Client: The target is a RidA family protein from Streptomyces.

Target sequence: MERDAVNPVSWSVGMGFNQGEIVSGHSRTLYISGQTAMSKDGRPEHDGDMAAQLALSVDNVEAVLAEADMSLANLVRLNVYTTDVDLLFQHYGVLSGRLGAAGVAPTTTMLGVNRLAVPGQMVELEGTAVA

Starting binder sequence: SEERGRFNDARILLWMIRQYVHGGEYDKAIKSAENILEQGLITEEQAEALIEKAEERSEEEVEALVDELEEAVDEAERQ

Predicted starting complex, target first:
Amino acid sequence: MERDAVNPVSWSVGMGFNQGEIVSGHSRTLYISGQTAMSKDGRPEHDGDMAAQLALSVDNVEAVLAEADMSLANLVRLNVYTTDVDLLFQHYGVLSGRLGAAGVAPTTTMLGVNRLAVPGQMVELEGTAVA
Amino acid sequence: SEERGRFNDARILLWMIRQYVHGGEYDKAIKSAENILEQGLITEEQAEALIEKAEERSEEEVEALVDELEEAVDEAERQ
Repeated sequence: MERDAVNPVSWSVGMGFNQGEIVSGHSRTLYISGQTAMSKDGRPEHDGDMAAQLALSVDNVEAVLAEADMSLANLVRLNVYTTDVDLLFQHYGVLSGRLGAAGVAPTTTMLGVNRLAVPGQMVELEGTAVA
Repeated sequence: SEERGRFNDARILLWMIRQYVHGGEYDKAIKSAENILEQGLITEEQAEALIEKAEERSEEEVEALVDELEEAVDEAERQ
């Protein structure tokens, strides 16, 4: 499997994501449903706490990856949905720290949304991974 | 590494300060500078300078300070 970063501009280099990425010679693609700060029993947690919600959302992404014998290093695409973009940026180090530790820079979109499906949830992560 | 994540995060937050001031949202730029300081990504002197220029609504001077800090982050990562 080969992964080739595509960055036609320099302003975003070193910000933890690529403008594009070519993936060649992989055999499996994992599509990951949106993950929020839900416990393993399906209860929403950390109401009002963006940093804790983001951390648990990443944990839940990792749990899906682990079931597929993958890790954060296999992420090629990440979508971030939030009810408060400014607040998310204040706590973005939670996500960038986890991605940096995994040595991965997935192509990324971040959008503000009016609300998420579950009351009190403020961030949702949707991903795609390859192996 | 975890250090790579810290350098990436510093660049993201500094880039956001530039976007806020370009959009005329100086209160958000100030709050971002306070947050970067709280996270230990810049010094108190650096944060104070950013906040002062943002309070003056001086887009050009805030951008110049952001440029300086981005260069410092790049240099720190090379070491």

All structures and effects here come from computation, not from experiment.

In the first trial, what happens when the binder changes N to F at position 8 and D to I at position 9?

Consultant: The pair is computed to be strongly unfavorable. Both sit in the binder's first helix. F8 keeps the packing on target M15 and G16 and adds G14. I9 lies against target Y92 and G93 but cannot make the hydrogen bonds D9 offers to S96 and the G93 backbone. Either that loss or the bulk of F8 could be responsible. The starting design remains the reference, the best so far.

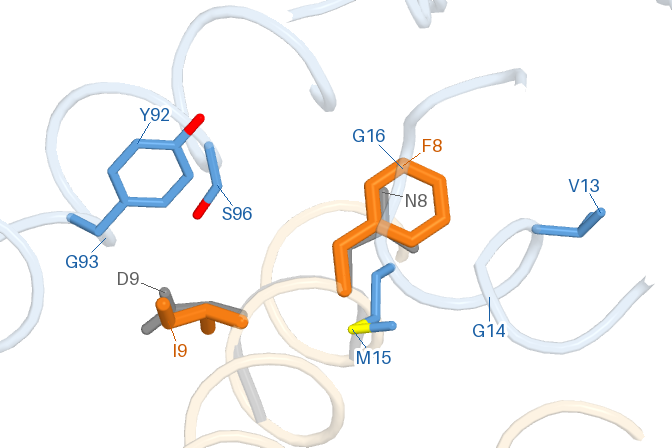
N to F at position 8 and D to I at position 9 near target M15, G16, Y92 and G93, with old side chains gray, new ones orange and target residues blue. The close-ups each come from a single predicted structure, whose polar contacts are dashed; the description keeps to bonds found in a majority of the models.

Client: What about S to D at position 1 with G to E at position 5?

Consultant: That is a large predicted loss. Binder S1, in the N-terminal loop, shares a backbone hydrogen bond with target G100, whereas D1 only grazes it. E5 presses on target S96 and G100, and binder D9 loses hold of G93. A long side chain replacing glycine may push the helices apart.

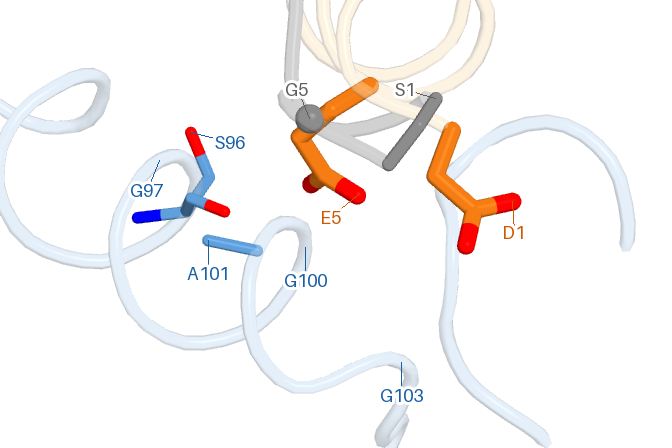
S to D at position 1 and G to E at position 5, with target S96, G97 and G100.

Client: And R to T at position 11 with Y to H at position 20?

Consultant: Predicted binding is much weaker. In the first helix, T11 touches target G14 and M15 but lacks the arginine's hydrogen bond to the G14 backbone. Y20 packs against target D86 and hydrogen bonds to it, while H20 hardly reaches it. Both replacements seem too short for these partners.

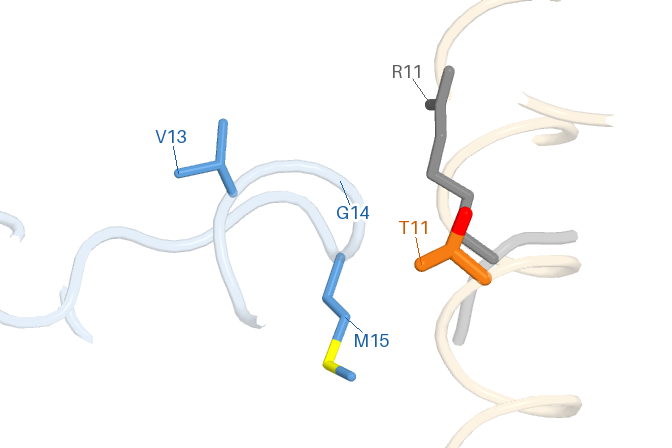
R to T at position 11, beside target G14 and M15.

Client: How does D to F at position 9 with K to T at position 31 fare?

Consultant: It is a predicted gain, and this design becomes the reference. F9 trades the aspartate's hydrogen bonds for packing on target Y92 and G93, and the backbone of binder G5 now bonds to S96. Glycine leaves an exposed patch on the target helix, which a flat ring may cover well. T31, in the second helix, packs on target Q90 as the lysine does, so the contacts point toward F9 without isolating it.

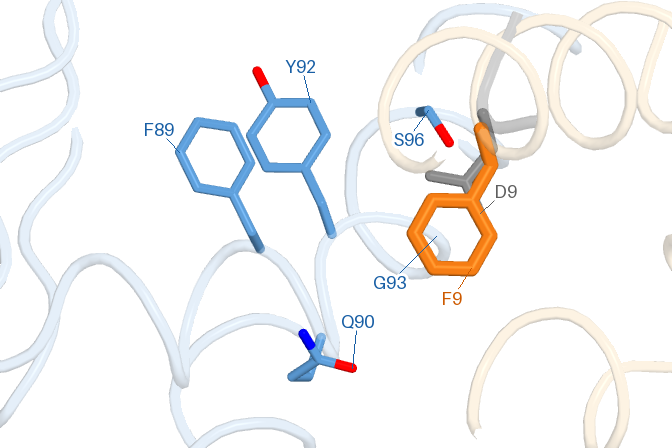
D to F at position 9, with target Y92, G93 and S96.

Client: Suppose we take R to E at position 11 and Y to F at position 20.

Consultant: The binder is far less likely to bind, by the model. E11 cannot donate a hydrogen bond to the target G14 backbone, though binder N8 picks one up. F20 lacks the hydroxyl that bonds to target D86 and scarcely meets that residue, suggesting that a ring alone is not enough. Binder N35 also loses its bond to the target Q90 backbone.

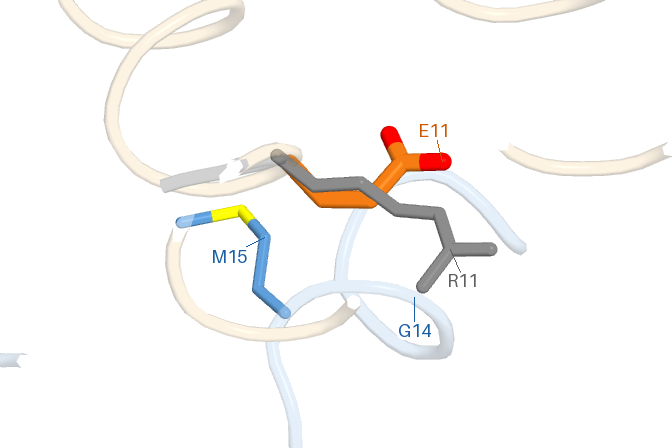
R to E at position 11, next to target G14 and M15.

Client: What comes of N to I at position 8 with F to T at position 9?

Consultant: Predicted binding is essentially unchanged, and the reference stays. I8 adds target G16 to the contact with M15. T9 gives up Y92 but stays on G93 and hydrogen bonds to S96, while the backbone bonds from binder G5 to S96 and binder S1 to A101 disappear. The exchanges may cancel, so a small polar residue can serve at position 9 in this combination.

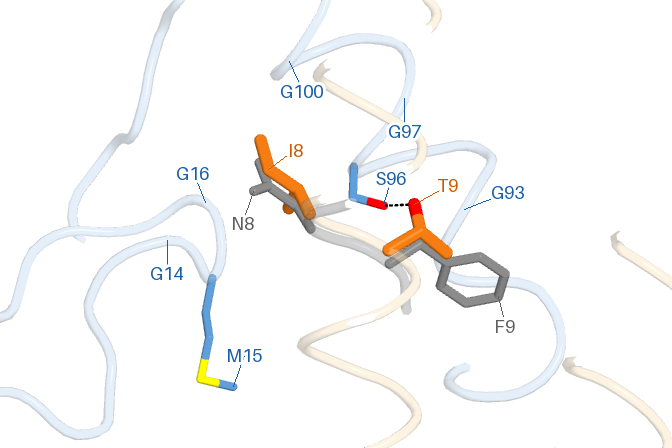
N to I at position 8 and F to T at position 9, with target M15, G16, G93 and S96.

Client: Is there any effect from R to K at position 11 and I to L at position 12?

Consultant: Yes, they are computed to be unfavorable. K11 keeps the charge and the packing on target G14 but not the backbone hydrogen bond. L12 meets the same hydrophobic cluster as the isoleucine, target M15, F89 and Y92, perhaps with a different fit. Binder E25 also comes near target D86, where like charges may repel.

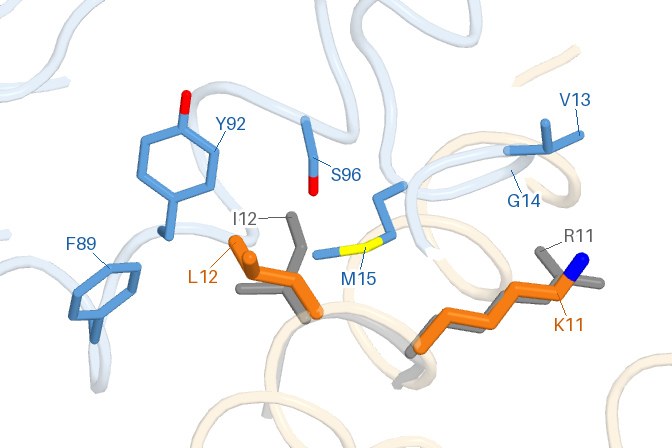
R to K at position 11 and I to L at position 12, with target G14, M15, F89 and Y92.

Client: How about R to H at position 11 with Y to Q at position 20?

Consultant: The result is a predicted loss. H11 rests on target G14 and M15, leaving the G14 hydrogen bond to binder N8. Q20 has no lasting contact with the target, and binder N35 lets go of the Q90 backbone. Being polar seems insufficient without the reach and geometry of arginine and tyrosine.

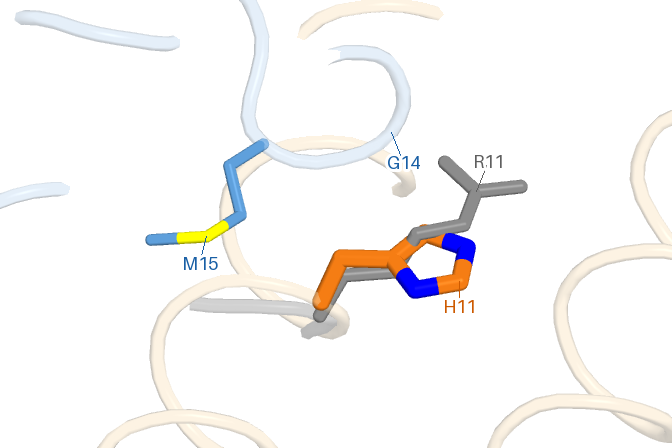
R to H at position 11, alongside target G14 and M15.

Client: What do G to A at position 5 and N to I at position 8 do?

Consultant: They make predicted binding weaker. A5 packs on target G97, but the glycine's backbone bond to S96 is gone, as is binder S1's bond to A101. I8 again touches target M15 and G16. Since I8 also appears in a neutral pair, suspicion falls on A5, whose methyl group may hinder a close approach.

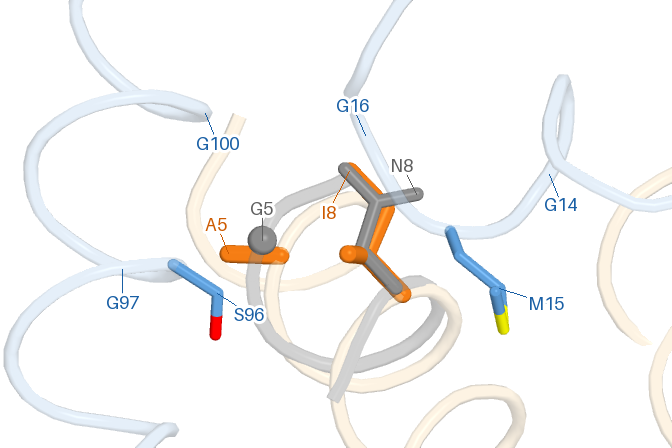
G to A at position 5 and N to I at position 8, with target M15, G16, S96 and G97.

Client: And N to R at position 8 with N to V at position 35?

Consultant: This pair is computed to be favorable and is carried forward in the new reference. R8 packs on target M15 and G16 and hydrogen bonds to the backbone of V104, in a loop its length can plausibly reach. In the second helix, V35 replaces a bond to the target Q90 backbone with packing alone. Binder R4 also gains a bond to the G100 backbone, while S1 loses its bond to A101. Either mutation could carry the gain.

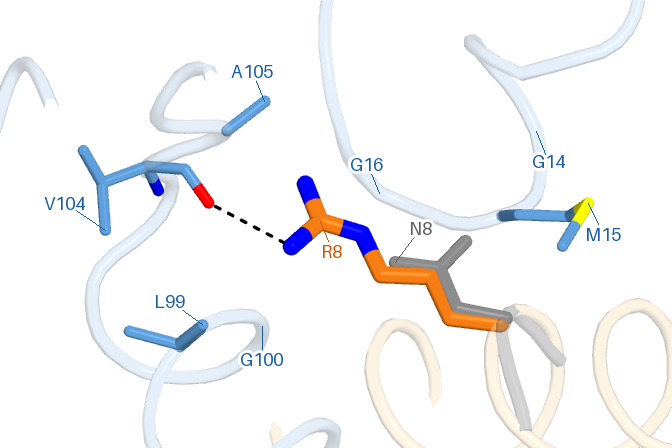
N to R at position 8, with target M15, G16 and V104.

Client: What follows from S to T at position 1 and F to L at position 9?

Consultant: The design is less likely to bind, by the model. T1 preserves the backbone bond to target G100, and L9 still packs on Y92 and G93. Binder L13 even settles against target F89, so the contacts do not explain the decline.

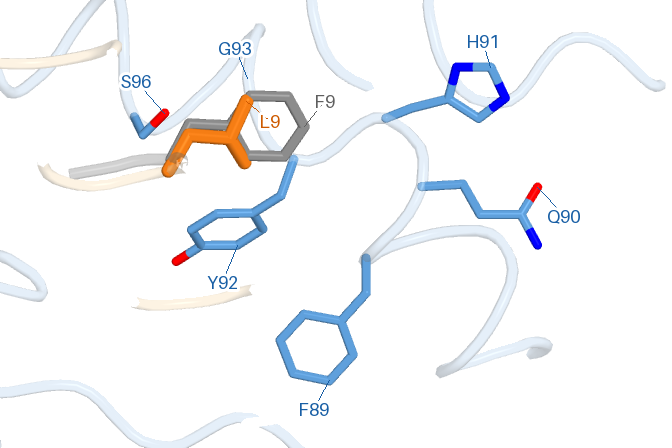
F to L at position 9, with target F89, Y92 and G93.

Client: What if we combine S to W at position 1 with Y to F at position 20?

Consultant: A large loss is predicted. W1 leans on target A101 and forfeits the backbone bond to G100, while F20 again fails to bond to D86. These are polar links at opposite ends of the interface, and the new packing apparently cannot replace them.

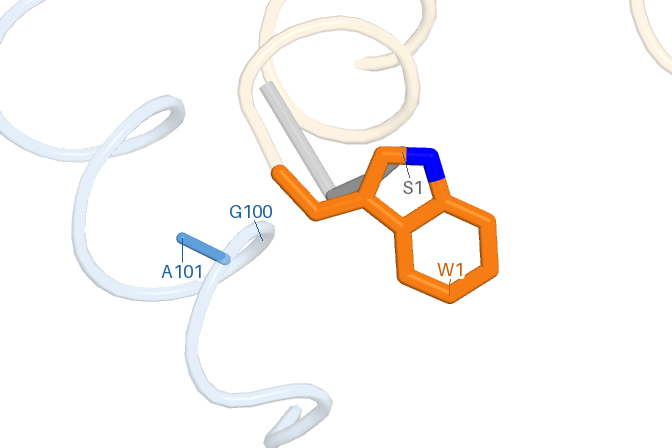
S to W at position 1, near target G100 and A101.

Client: Where do F to Q at position 9 and I to L at position 12 lead?

Consultant: To weaker predicted binding. Q9 touches target G93 but leaves Y92, and lacks the S96 bond seen with threonine. L12 retains target M15, F89 and Y92. Both pairs containing L12 lose ground, hinting that isoleucine's branching fits better, though leucine is not tested alone.

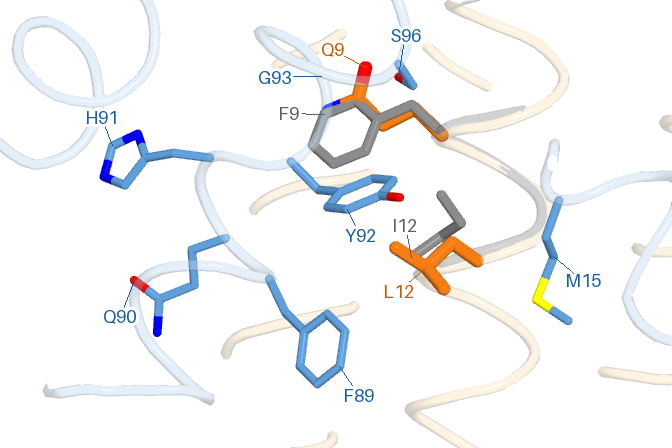
F to Q at position 9 and I to L at position 12, with target M15, F89, Y92 and G93.

Client: What about S to W at position 1 with V to S at position 35?

Consultant: That is computed to be highly unfavorable. W1 again swaps the target G100 bond for packing on A101. S35 hydrogen bonds to target Q90 instead of packing on it, and binder S32 bonds there too, without rescuing the design. W1 is common to this large loss and an earlier one, making it the likelier cause.

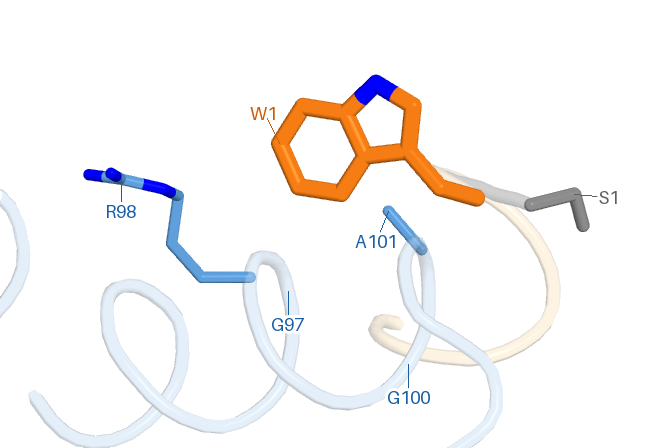
S to W at position 1, beside target G97, G100 and A101.

Client: How do W to V at position 15 and Y to M at position 20 compare with the reference?

Consultant: Predicted binding is far weaker. The broad ring of binder W15 spans target W11 and M15, whereas the small V15 reaches only M15. M20 just brushes target D86 without a hydrogen bond, and binder V35 comes away from Q90. Lost hydrophobic cover and the missing bond probably both matter.

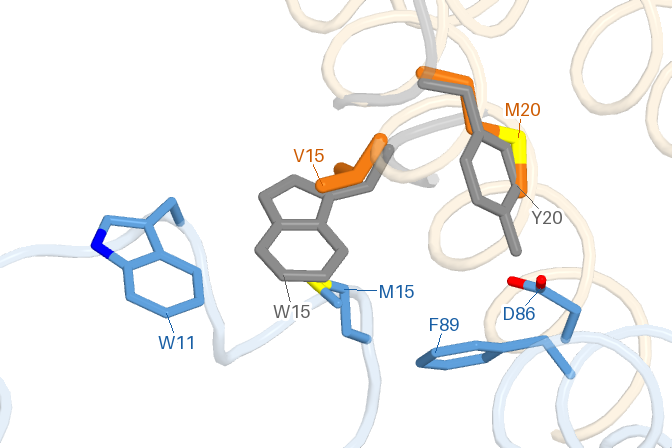
W to V at position 15 and Y to M at position 20, with target W11, M15 and D86.

Client: And L to V at position 13 with T to I at position 31?

Consultant: They bring a predicted loss. Position 13, in the first helix, only skims target F89 with either residue, and I31 packs on Q90 as the threonine does. The contacts offer no clear cause, although valine generally suits helices less well than leucine.

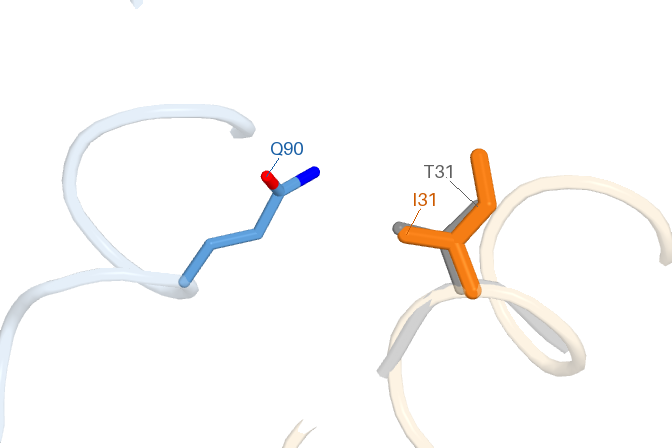
T to I at position 31, next to target Q90.

Client: What is the outcome of R to W at position 8 and I to R at position 12?

Consultant: Binding becomes less likely, by the model. W8 spreads over target G14, M15, G16, L99 and G100 but lacks the bond to V104. R12 adds target F17, yet brings a charge into a hydrophobic cluster, which is probably costly. Binder G5 also loses its bond to S96. Wider contact need not mean a better fit.

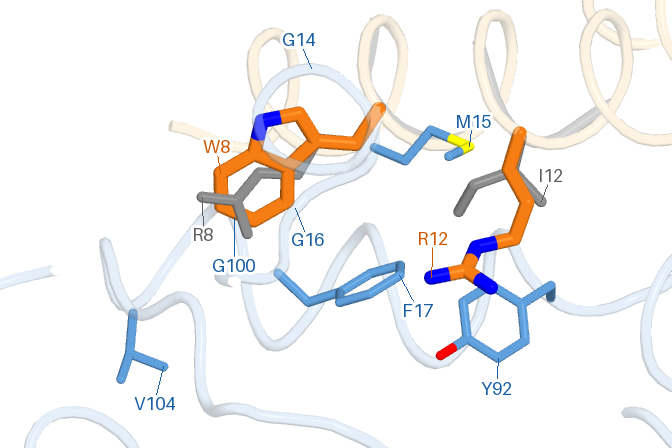
R to W at position 8 and I to R at position 12, with target M15, F17, Y92 and V104.

Client: How about R to I at position 8 and R to Y at position 11?

Consultant: These are computed to be unfavorable. I8 packs on target M15, G16 and S96, and Y11 on G14, but the arginines' bonds to the V104 and G14 backbones vanish, along with binder R4's bond to G100. Gains elsewhere, including binder S1 bonding to target A101, apparently fall short of compensating.

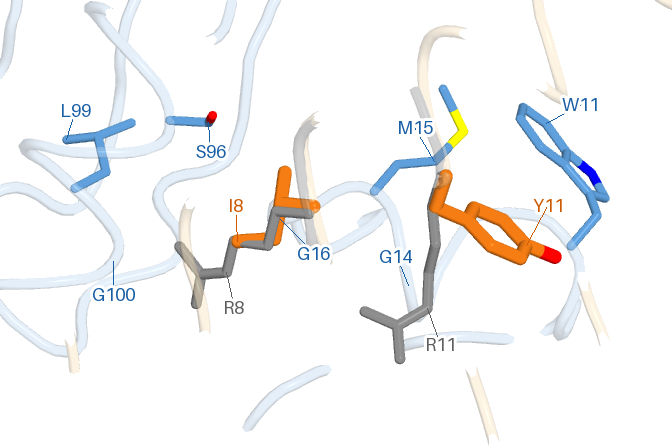
R to I at position 8 and R to Y at position 11, with target G14, M15, G16 and S96.

Client: What happens with F to L at position 9 and V to N at position 35?

Consultant: Predicted binding is weaker. L9 keeps target Y92 and G93, and N35 restores the bond to the Q90 backbone, so no missing contact accounts for it. With both L9 pairs declining, leucine may cover this patch less well than phenylalanine, though asparagine could share the blame.

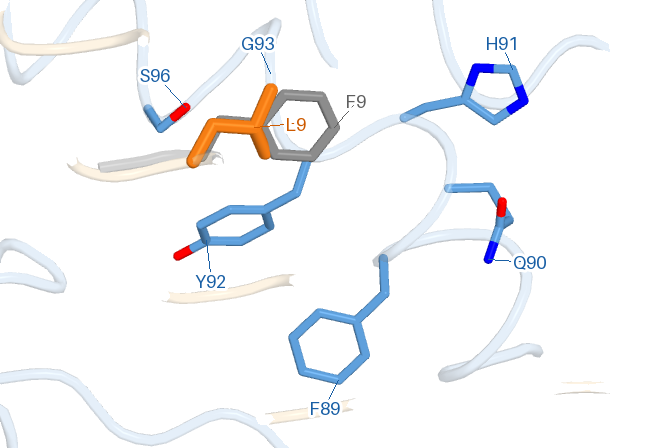
F to L at position 9, beside target Q90, Y92 and G93.

Client: Which design is best overall?

Consultant: The one carrying N to R at position 8, D to F at position 9, K to T at position 31 and N to V at position 35. Its predicted binding is much stronger than the starting design's, and its interface is modelled with confidence.

Final sequence: SEERGRFRFARILLWMIRQYVHGGEYDKAITSAEVILEQGLITEEQAEALIEKAEERSEEEVEALVDELEEAVDEAERQ

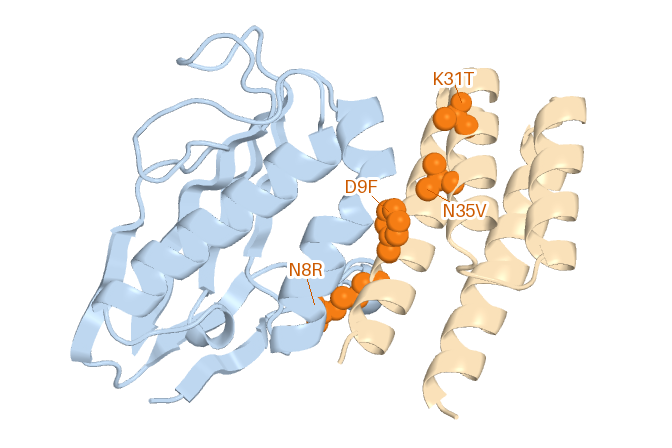
The whole final complex, with the target pale blue, the binder pale orange and side chains that differ from the start as orange spheres.

Client: So what does this target want from a binder?

Consultant: The predictions favor a first helix that lays hydrophobic side chains on the target: F9 on Y92 and G93, I12 on M15, F89 and Y92, W15 on W11 and M15, and M16 on F89. Around them, binder R4, R8 and R11 offer long hydrogen bond donors to the target backbone at G100, V104 and G14. Small binder residues S1 and G5 allow their own backbones to bond to target G100 and S96. Target D86 takes the hydroxyl of binder Y20 and a salt bridge from K28, while compact T31 and V35 pack on target Q90.

The predictions disfavor bulk or an acid at position 1, a side chain at position 5, a charge at position 12, a small residue at position 15, and every tested replacement of R11 or Y20. Because the mutations come in pairs, each preference is an inference, and positions 4, 16 and 28 are supported by their modelled contacts alone.